Nanobody variants against a bacterial DUF3781 domain-containing protein

An aspartate sits on a helix of this bacterial DUF3781 domain-containing protein, a negative charge about one turn away from two lysines. With a second helical stretch and a nearby loop, these residues make up the site that the nanobody faces. All structures and binding outcomes here are computed predictions, and none was measured in an assay.

Target sequence: MNQTEKSNCDLLNNLEKIHTTEMGVDRIRKNLRLDSGVSDVVDFCKKKISTAECKIYRQGKNWYCEVDGMKITVNAYSYTIITAHRM

Starting nanobody: EVQLVESGGGLVQAGGSLRLFCAASGLFFKYAYLAWLRQAPGKRREWVATINGQGTATYADSVKDRFTISRDNAKNTVSLQMNSLKPEDTAIYFCARARGYLSPDNLELLLYWGQGTQVTVSS

This is the structural model for those sequences.
């Protein structure tokens, strides 16, 4: 497993730690234009990050996850979703 | 540390059945793609089945309708029910994690696998 693949496994193995605040949930829902059928926004993000189509890379203190026209940014130390938006 | 530990292998007569189990720890299981691979002596490792986080499964043609992959997210386990076993099913069976569905031609999405459990089917 090369360095990039090892780094991606670190995020994928720690998805359970991903979280945000209630205000963060509301912001992500608005930014991604998620409808009411998505009851758990954080879980939705975990699902998207888990797919094979998701491009995952680390820059500085953050993981960046690009999938389905979305970019999800996760702090690599706290596992907080910092932002999520459509590209 | 990630661990995938297989069990349930053994010796069985052709036409018989066997159920394999895999205990997973140290990974986020809910959305993980889990798979079974096998390797017979002198042959390349072969994909058997894949299951996604929602329970949707795919199978190699050689085992379709005879094998069933299943998962228990509450216990972090994956199982492989093997029916109508044939001598050509003899192999070491590995529980594996992948980023997506595997196929006979492409194991590039394979991440890691366990130590394996031996299945021997006598004629």
């Amino acid at each position: 497993m090369n360095q990039t693949e090892k780094s991606n496994c670190d995020l994928l193995n720690n998805l359970e730690k991903i979280h945000t605040t209630e205000m963060g949930v509301d912001r992500i829902r608005k930014n991604l234009r998620l409808d009411s059928g998505v009851s758990d926004v954080v879980d939705f993000c975990k699902k998207k990050i888990s797919t094979a189509e998701c491009k995952i890379y680390r820059q500085g203190k953050n993981w960046y996850c690009e999938v389905d026209g979305m970019k999800i940014t996760v702090n690599a130390y706290s596992y907080t979703i910092i932002t999520a938006h459509r590209m | 540390e990630v661990q995938l530990v297989e069990s349930g292998g053994g010796l069985v007569q052709a036409g018989g059945s066997l159920r394999l189990f895999c205990a997973a720890s140290g990974l986020f299981f809910k959305y993980a793609y889990l798979a079974w691979l096998r390797q017979a002596p002198g042959k390349r490792r072969e994909w058997v089945a894949t299951i996604n986080g929602q329970g949707t499964a795919t199978y190699a043609d050689s085992v379709k309708d005879r094998f069933t992959i299943s998962r228990d997210n509450a216990k972090n386990t994956v199982s492989l029910q093997m029916n109508s076993l044939k001598p050509e099913d003899t192999a070491i069976y590995f529980c594996a994690r992948a980023r997506g569905y595997l196929s006979p031609d492409n194991l590039e999405l394979l991440l890691y696998w366990g130590q394996g459990t031996q299945v021997t089917v006598s004629s």

Residues are numbered sequentially along each chain, without an antibody numbering scheme. Each step alters the template, meaning the best design so far, and is judged against it.

1. Problem: Binder Phe28, in CDR1, rests against target Leu15, Glu16 and Lys46. Should I expect changing phenylalanine 28 to arginine to leave binding intact, or alter it? Solution: Alter it, for the worse, in the prediction. The variant cannot be placed reliably on the target, so its contacts are unknown. A flexible, charged side chain is probably a poor substitute for a ring lying against leucine and the carbon stems of glutamate and lysine.

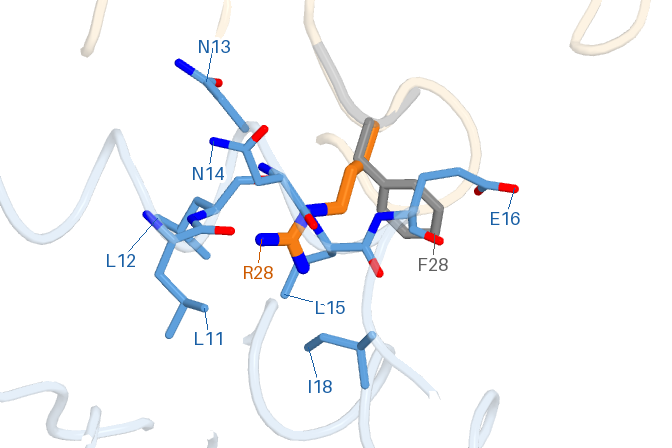
Phenylalanine 28 to arginine is laid onto the template's pose, with the old side chain gray, the new one orange and target residues, including Asn13, Leu15 and Glu16, blue. Dashes in these pictures mark polar contacts in a single prediction; some don't hold up in repeat predictions, and the text doesn't count them.

2. Problem: True or false: changing binder phenylalanine 28 to aspartate, at the same patch of target Leu15, Glu16 and Lys46, would cost some binding. Solution: True, predicted binding is lost. No dependable complex emerges. Aspartate could in principle pair with target Lys46, but it is short and costly to remove from water, and it likely leaves the nonpolar surface uncovered.

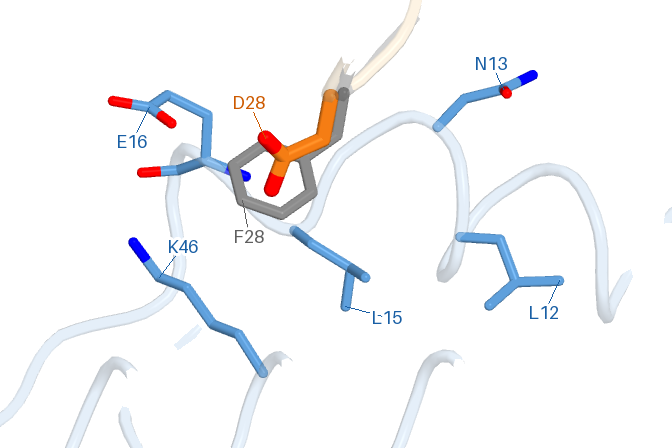
Phenylalanine 28 to aspartate is overlaid on the template's pose near target Leu15, Glu16 and Lys46.

3. Problem: Binder Tyr31, in CDR1, hydrogen-bonds to target Asp43 and lies against that residue, Lys46 and Lys47. Is binding gained or reduced on changing tyrosine 31 to arginine? Solution: Reduced, as computed. The binding geometry becomes uncertain. Although arginine could complement the aspartate, it would also bring positive charge close to both lysines and give up the ring that lies along them.

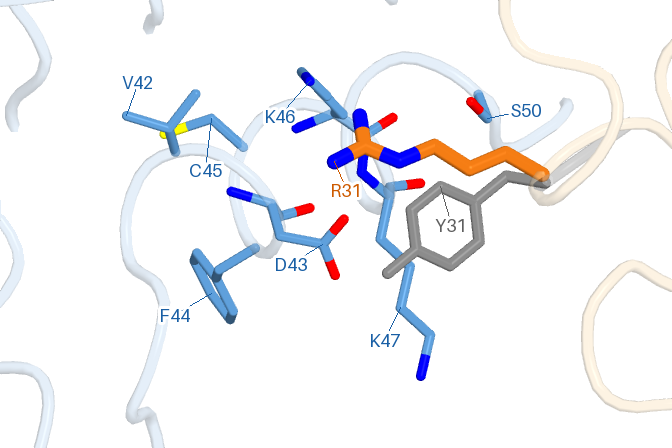
Tyrosine 31 to arginine is set on the template's pose beside target Asp43, Lys46 and Lys47.

4. Problem: Binder Gly26 in CDR1 grazes target Asn13, and binder Leu111 in CDR3 grazes target Cys9. Should I expect changing glycine 26 to glutamate and leucine 111 to threonine to preserve binding, or alter it? Solution: Expect it to change for the worse. The model offers no trustworthy arrangement of the two chains. Lost backbone freedom at 26 or lost nonpolar surface at 111 could be responsible, but this step cannot separate them.

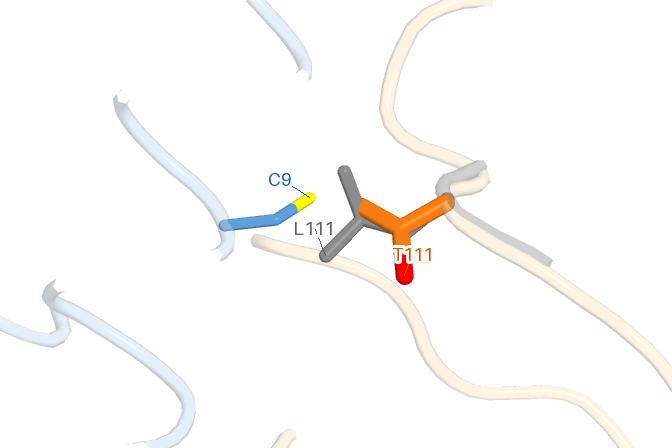
Leucine 111 to threonine is laid onto the template's pose next to target Cys9.

5. Problem: True or false: changing binder phenylalanine 28 to valine, where the ring meets target Leu15, Glu16 and Lys46, would cost some binding. Solution: True, modelled binding drops. The variant's placement is unresolved. Valine is nonpolar but short and branched, so it probably cannot cover the surface that the ring spans.

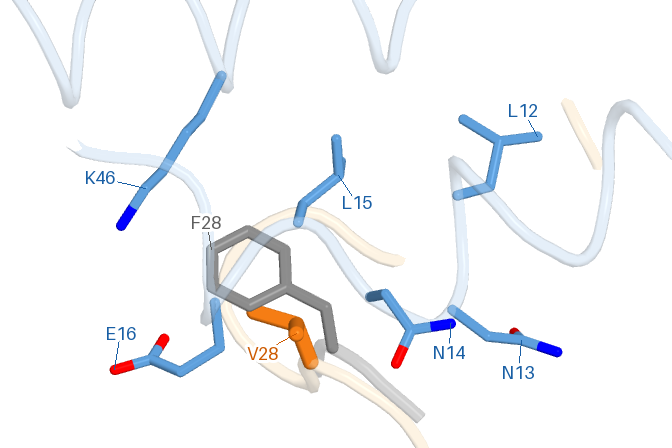
Phenylalanine 28 to valine is overlaid on the template's pose by target Leu15, Glu16 and Lys46.

6. Problem: Binder Gln54, in CDR2, makes only glancing contact with target Lys47. Is binding gained or reduced on changing glutamine 54 to glutamate? Solution: Gained, according to the prediction, and this variant becomes the template. Glu54 forms a salt bridge with target Lys47. Elsewhere, binder Phe28 gains a backbone-to-backbone hydrogen bond with target Asn13, and binder Arg99 gains a hydrogen bond to the backbone of target Ser50. Glutamate has nearly the shape of glutamine, so the complementary charge is the likely cause.

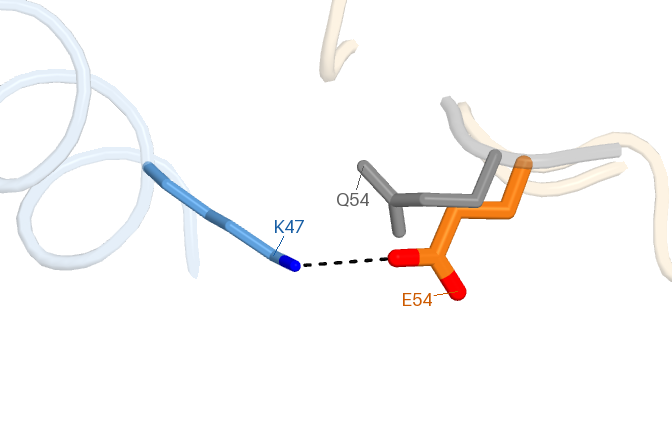
Glutamine 54 to glutamate is shown with target Lys47.

7. Problem: Binder Leu34 in CDR1 and Asn52 in CDR2 have no lasting contact with the target. Should I expect changing leucine 34 to methionine and asparagine 52 to aspartate to leave binding intact, or alter it? Solution: Alter it, with a large predicted gain, and both changes join the template. Neither new residue holds a contact with the target, and binder Arg97 loses its hydrogen bond to target Asn13. The contacts do not explain the gain, and neither change can be credited alone.

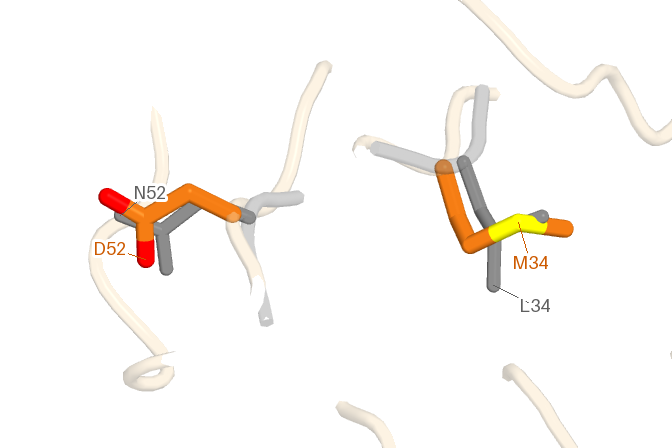
Leucine 34 to methionine and asparagine 52 to aspartate are shown, with no target residue close enough to draw.

8. Problem: Binder Gly26 only brushes target Asn13. True or false: changing glycine 26 to serine would cost some binding. Solution: True, and the computed loss is large. No reliable bound structure is available to explain it. Glycine can adopt backbone angles that other residues resist, so even a small side chain may disturb the start of CDR1.

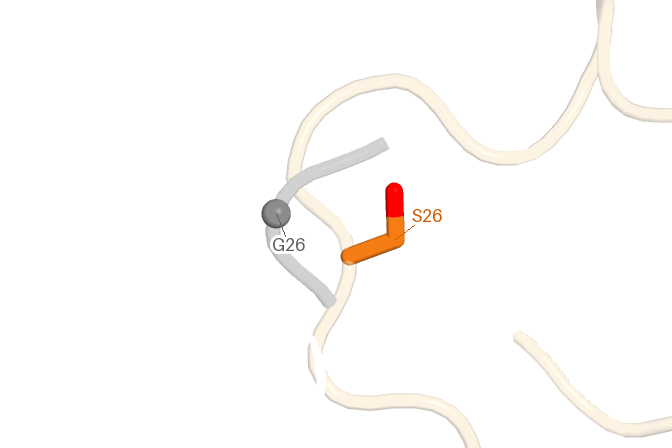
Glycine 26 to serine is shown, with no target residue in drawing range.

9. Problem: Binder Lys30, in CDR1, forms a salt bridge with target Asp43. Is binding gained or reduced on changing lysine 30 to isoleucine? Solution: Greatly reduced, in the model. The nanobody's position on the target is left in doubt. Isoleucine offers the aspartate neither a charge nor a side-chain hydrogen bond, so the missing salt bridge is the likely cause.

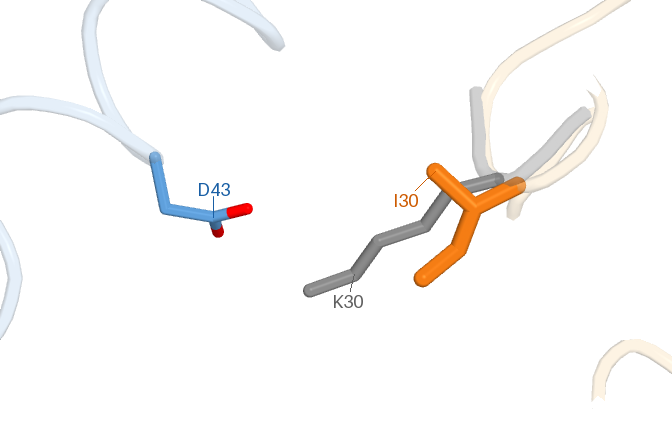
Lysine 30 to isoleucine is set on the template's pose beside target Asp43.

10. Problem: Binder Tyr112, in CDR3, sits against target Met1 and Cys9 and hydrogen-bonds to target Asn13. Should I expect changing tyrosine 112 to glutamine to preserve binding, or alter it? Solution: Expect it to become much worse. The new contacts cannot be assigned with confidence. Glutamine can still form hydrogen bonds, which suggests that the ring's broad surface or its reach matters here.

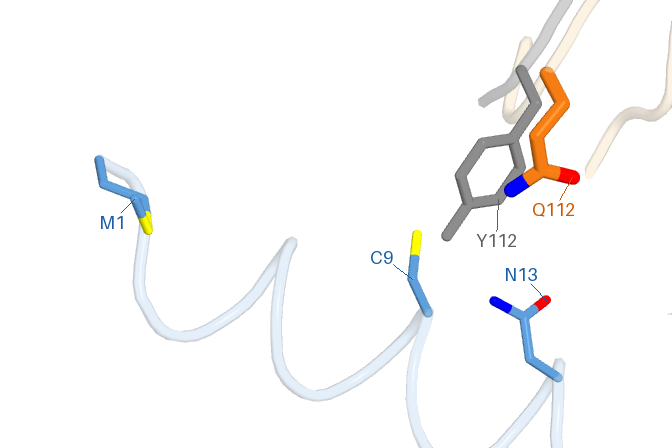
Tyrosine 112 to glutamine is shown with target Met1, Cys9 and Asn13.

11. Problem: Binder Leu27, in CDR1, skims target Asn13. Binder Phe28 shares a backbone hydrogen bond with that asparagine and covers target Leu15, Glu16 and Lys46. True or false: changing leucine 27 to phenylalanine and phenylalanine 28 to serine would cost some binding. Solution: True, predicted binding falls steeply. No convincing complex results. The two effects are not separated, but a ring at 27 apparently does not make up for removing the one at 28.

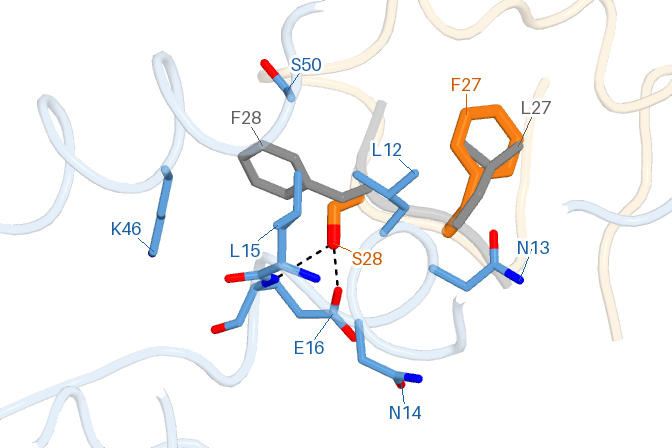
Leucine 27 to phenylalanine and phenylalanine 28 to serine appear near target Asn13, Leu15, Glu16 and Lys46.

12. Problem: Binder Leu27 lightly contacts target Asn13, while binder Lys30 pairs with target Asp43. Is binding gained or reduced on changing leucine 27 to tyrosine and lysine 30 to glutamate? Solution: Sharply reduced, as computed. How this variant would sit is unclear. Glutamate would face the aspartate with a like charge, a plausible source of repulsion, though the bulkier residue at 27 may also contribute.

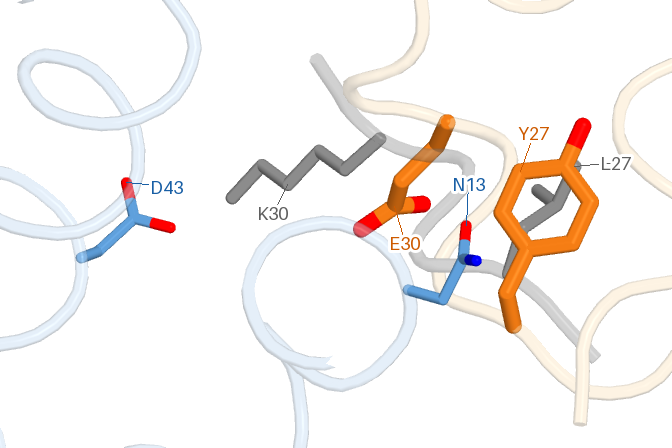
Leucine 27 to tyrosine and lysine 30 to glutamate appear with target Asn13 and Asp43.

13. Problem: In the template's CDR3, Arg97 just reaches target Leu12, and Leu111 now lies against target Met1 and Cys9. Should I expect changing arginine 97 to lysine and leucine 111 to phenylalanine to leave binding intact, or alter it? Solution: Alter it, much for the worse, in the prediction. The model settles on no firm arrangement. Positive charge and nonpolar character are both preserved, so side-chain shape may matter at one position or both.

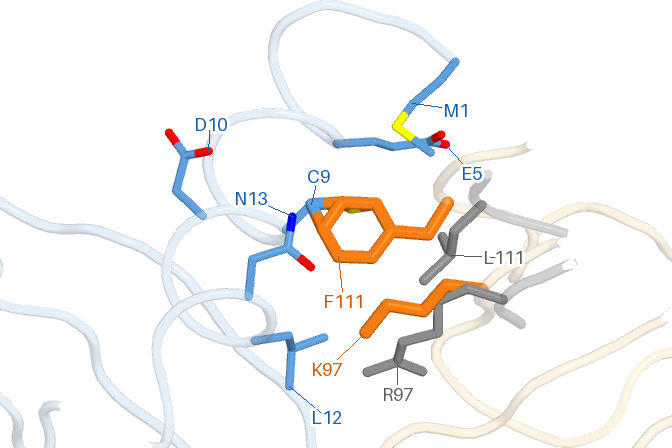
Arginine 97 to lysine and leucine 111 to phenylalanine appear near target Met1, Cys9, Leu12 and Asn13.

14. Problem: Binder Glu54 makes its salt bridge with target Lys47, and binder Gly100, in CDR3, has marginal contact with target Ala52. True or false: changing glutamate 54 to tyrosine and glycine 100 to methionine would cost some binding. Solution: True, with a large modelled loss. The complex is too uncertain to inspect. Tyrosine cannot keep the charge pair, and methionine may crowd or stiffen CDR3, so either could be responsible.

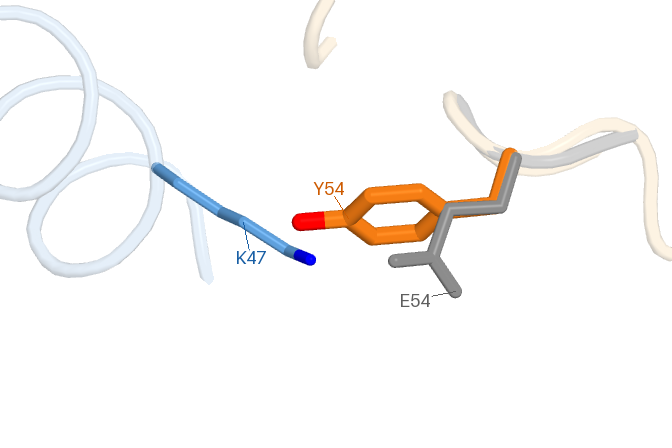
Glutamate 54 to tyrosine is laid onto the template's pose beside target Lys47.

15. Problem: Binder Gly26 brushes target Asn13. Binder Tyr31 hydrogen-bonds to target Asp43 and lies along that residue, Lys46, Lys47 and Ser50. Is binding gained or reduced on changing glycine 26 to glutamine and tyrosine 31 to serine? Solution: Predicted binding is greatly reduced. No dependable placement is found. Serine is probably too small to fill the tyrosine's place, but replacing the glycine alone is also costly in step 8, so the loss cannot be pinned on one change.

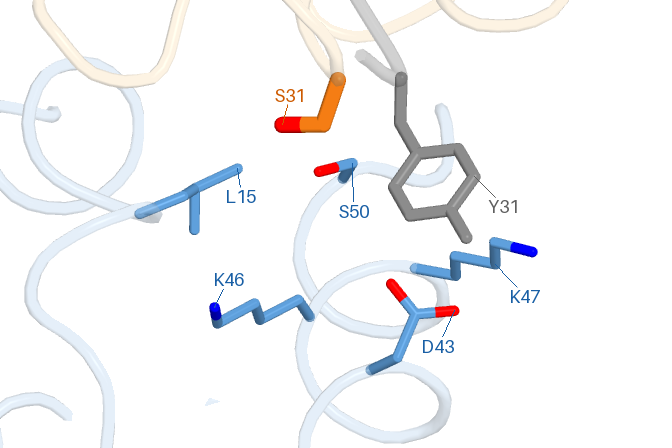
Tyrosine 31 to serine is shown with target Asp43, Lys46, Lys47 and Ser50.

16. Problem: Binder Leu110, in CDR3, makes no consistent contact with the target. Should I expect changing leucine 110 to valine to leave binding intact, or alter it? Solution: Alter it, for the better, as computed, and the change is carried forward. Val110 has no regular target partner either, and binder Arg99 loses a hydrogen bond to the backbone of target Ile49. These contacts do not account for the gain, though an indirect effect on loop shape is possible.

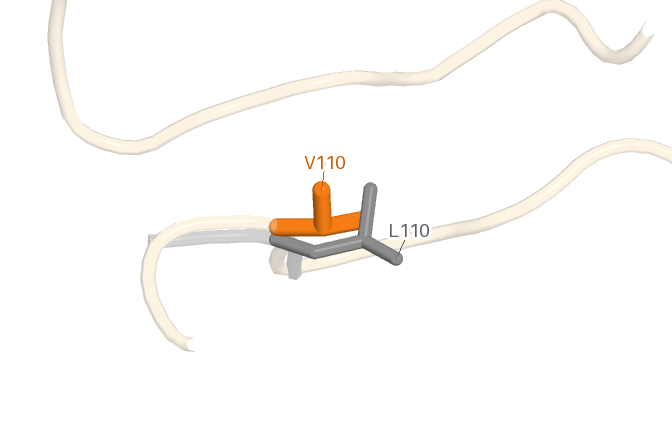
Leucine 110 to valine is shown, with no target residue near enough to draw.

17. Problem: Binder Phe28 still covers target Leu15, Glu16 and Lys46 and keeps its backbone hydrogen bond with target Asn13. True or false: changing phenylalanine 28 to isoleucine would cost some binding. Solution: True, and the predicted loss is large. The variant has no well-defined position on the target. As with valine, nonpolar character alone seems insufficient, and the patch probably needs the ring's size and flat face.

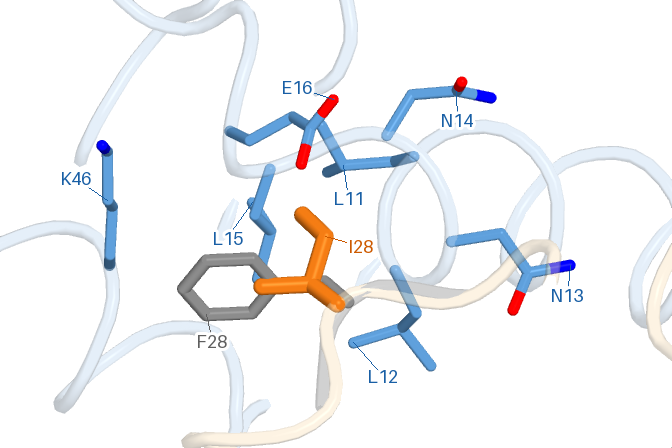
Phenylalanine 28 to isoleucine is overlaid on the template's pose near target Asn13, Leu15, Glu16 and Lys46.

The best design overall is the template from step 16, which is predicted to bind far better than the start and has a confidently modelled interface. It carries leucine 34 to methionine, asparagine 52 to aspartate, glutamine 54 to glutamate and leucine 110 to valine.

Final nanobody: EVQLVESGGGLVQAGGSLRLFCAASGLFFKYAYMAWLRQAPGKRREWVATIDGEGTATYADSVKDRFTISRDNAKNTVSLQMNSLKPEDTAIYFCARARGYLSPDNLELVLYWGQGTQVTVSS

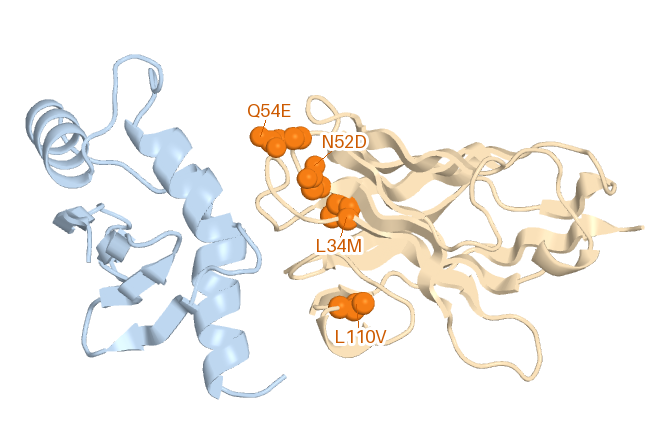
The whole final complex is shown with the target pale blue, the binder pale orange and the side chains that differ from the start as orange spheres.

Against this target, the predictions favor aromatic rings laid on the helices, with matched charges beside them. In CDR1, that means phenylalanine at 28 against target Leu15, Glu16 and Lys46, and tyrosine at 31 along target Asp43, Lys46 and Lys47. They also favor a positive side chain at binder position 30 for target Asp43, and a negative one at binder position 54 for target Lys47.

In CDR3, the predictions favor tyrosine at 112, which covers target Met1 and Cys9 and hydrogen-bonds to target Asn13. Binder Arg99 lies against target Leu12 and Ala52 and hydrogen-bonds to the target backbone at Ser50, Thr51 and Cys54, while binder Leu111 meets target Cys9. Back in CDR1, Tyr33 meets target Thr51. The case for these last three binder residues rests mainly on the modelled structure, since no step changes any of them alone.

Away from direct contact, the predictions favor binder Val110, the pair of Met34 and Asp52, and keeping Gly26. They disfavor trading the interface rings for charged, small polar or branched aliphatic side chains, breaking the charge pairs, and assuming that a residue is free to change because it has little contact with the target.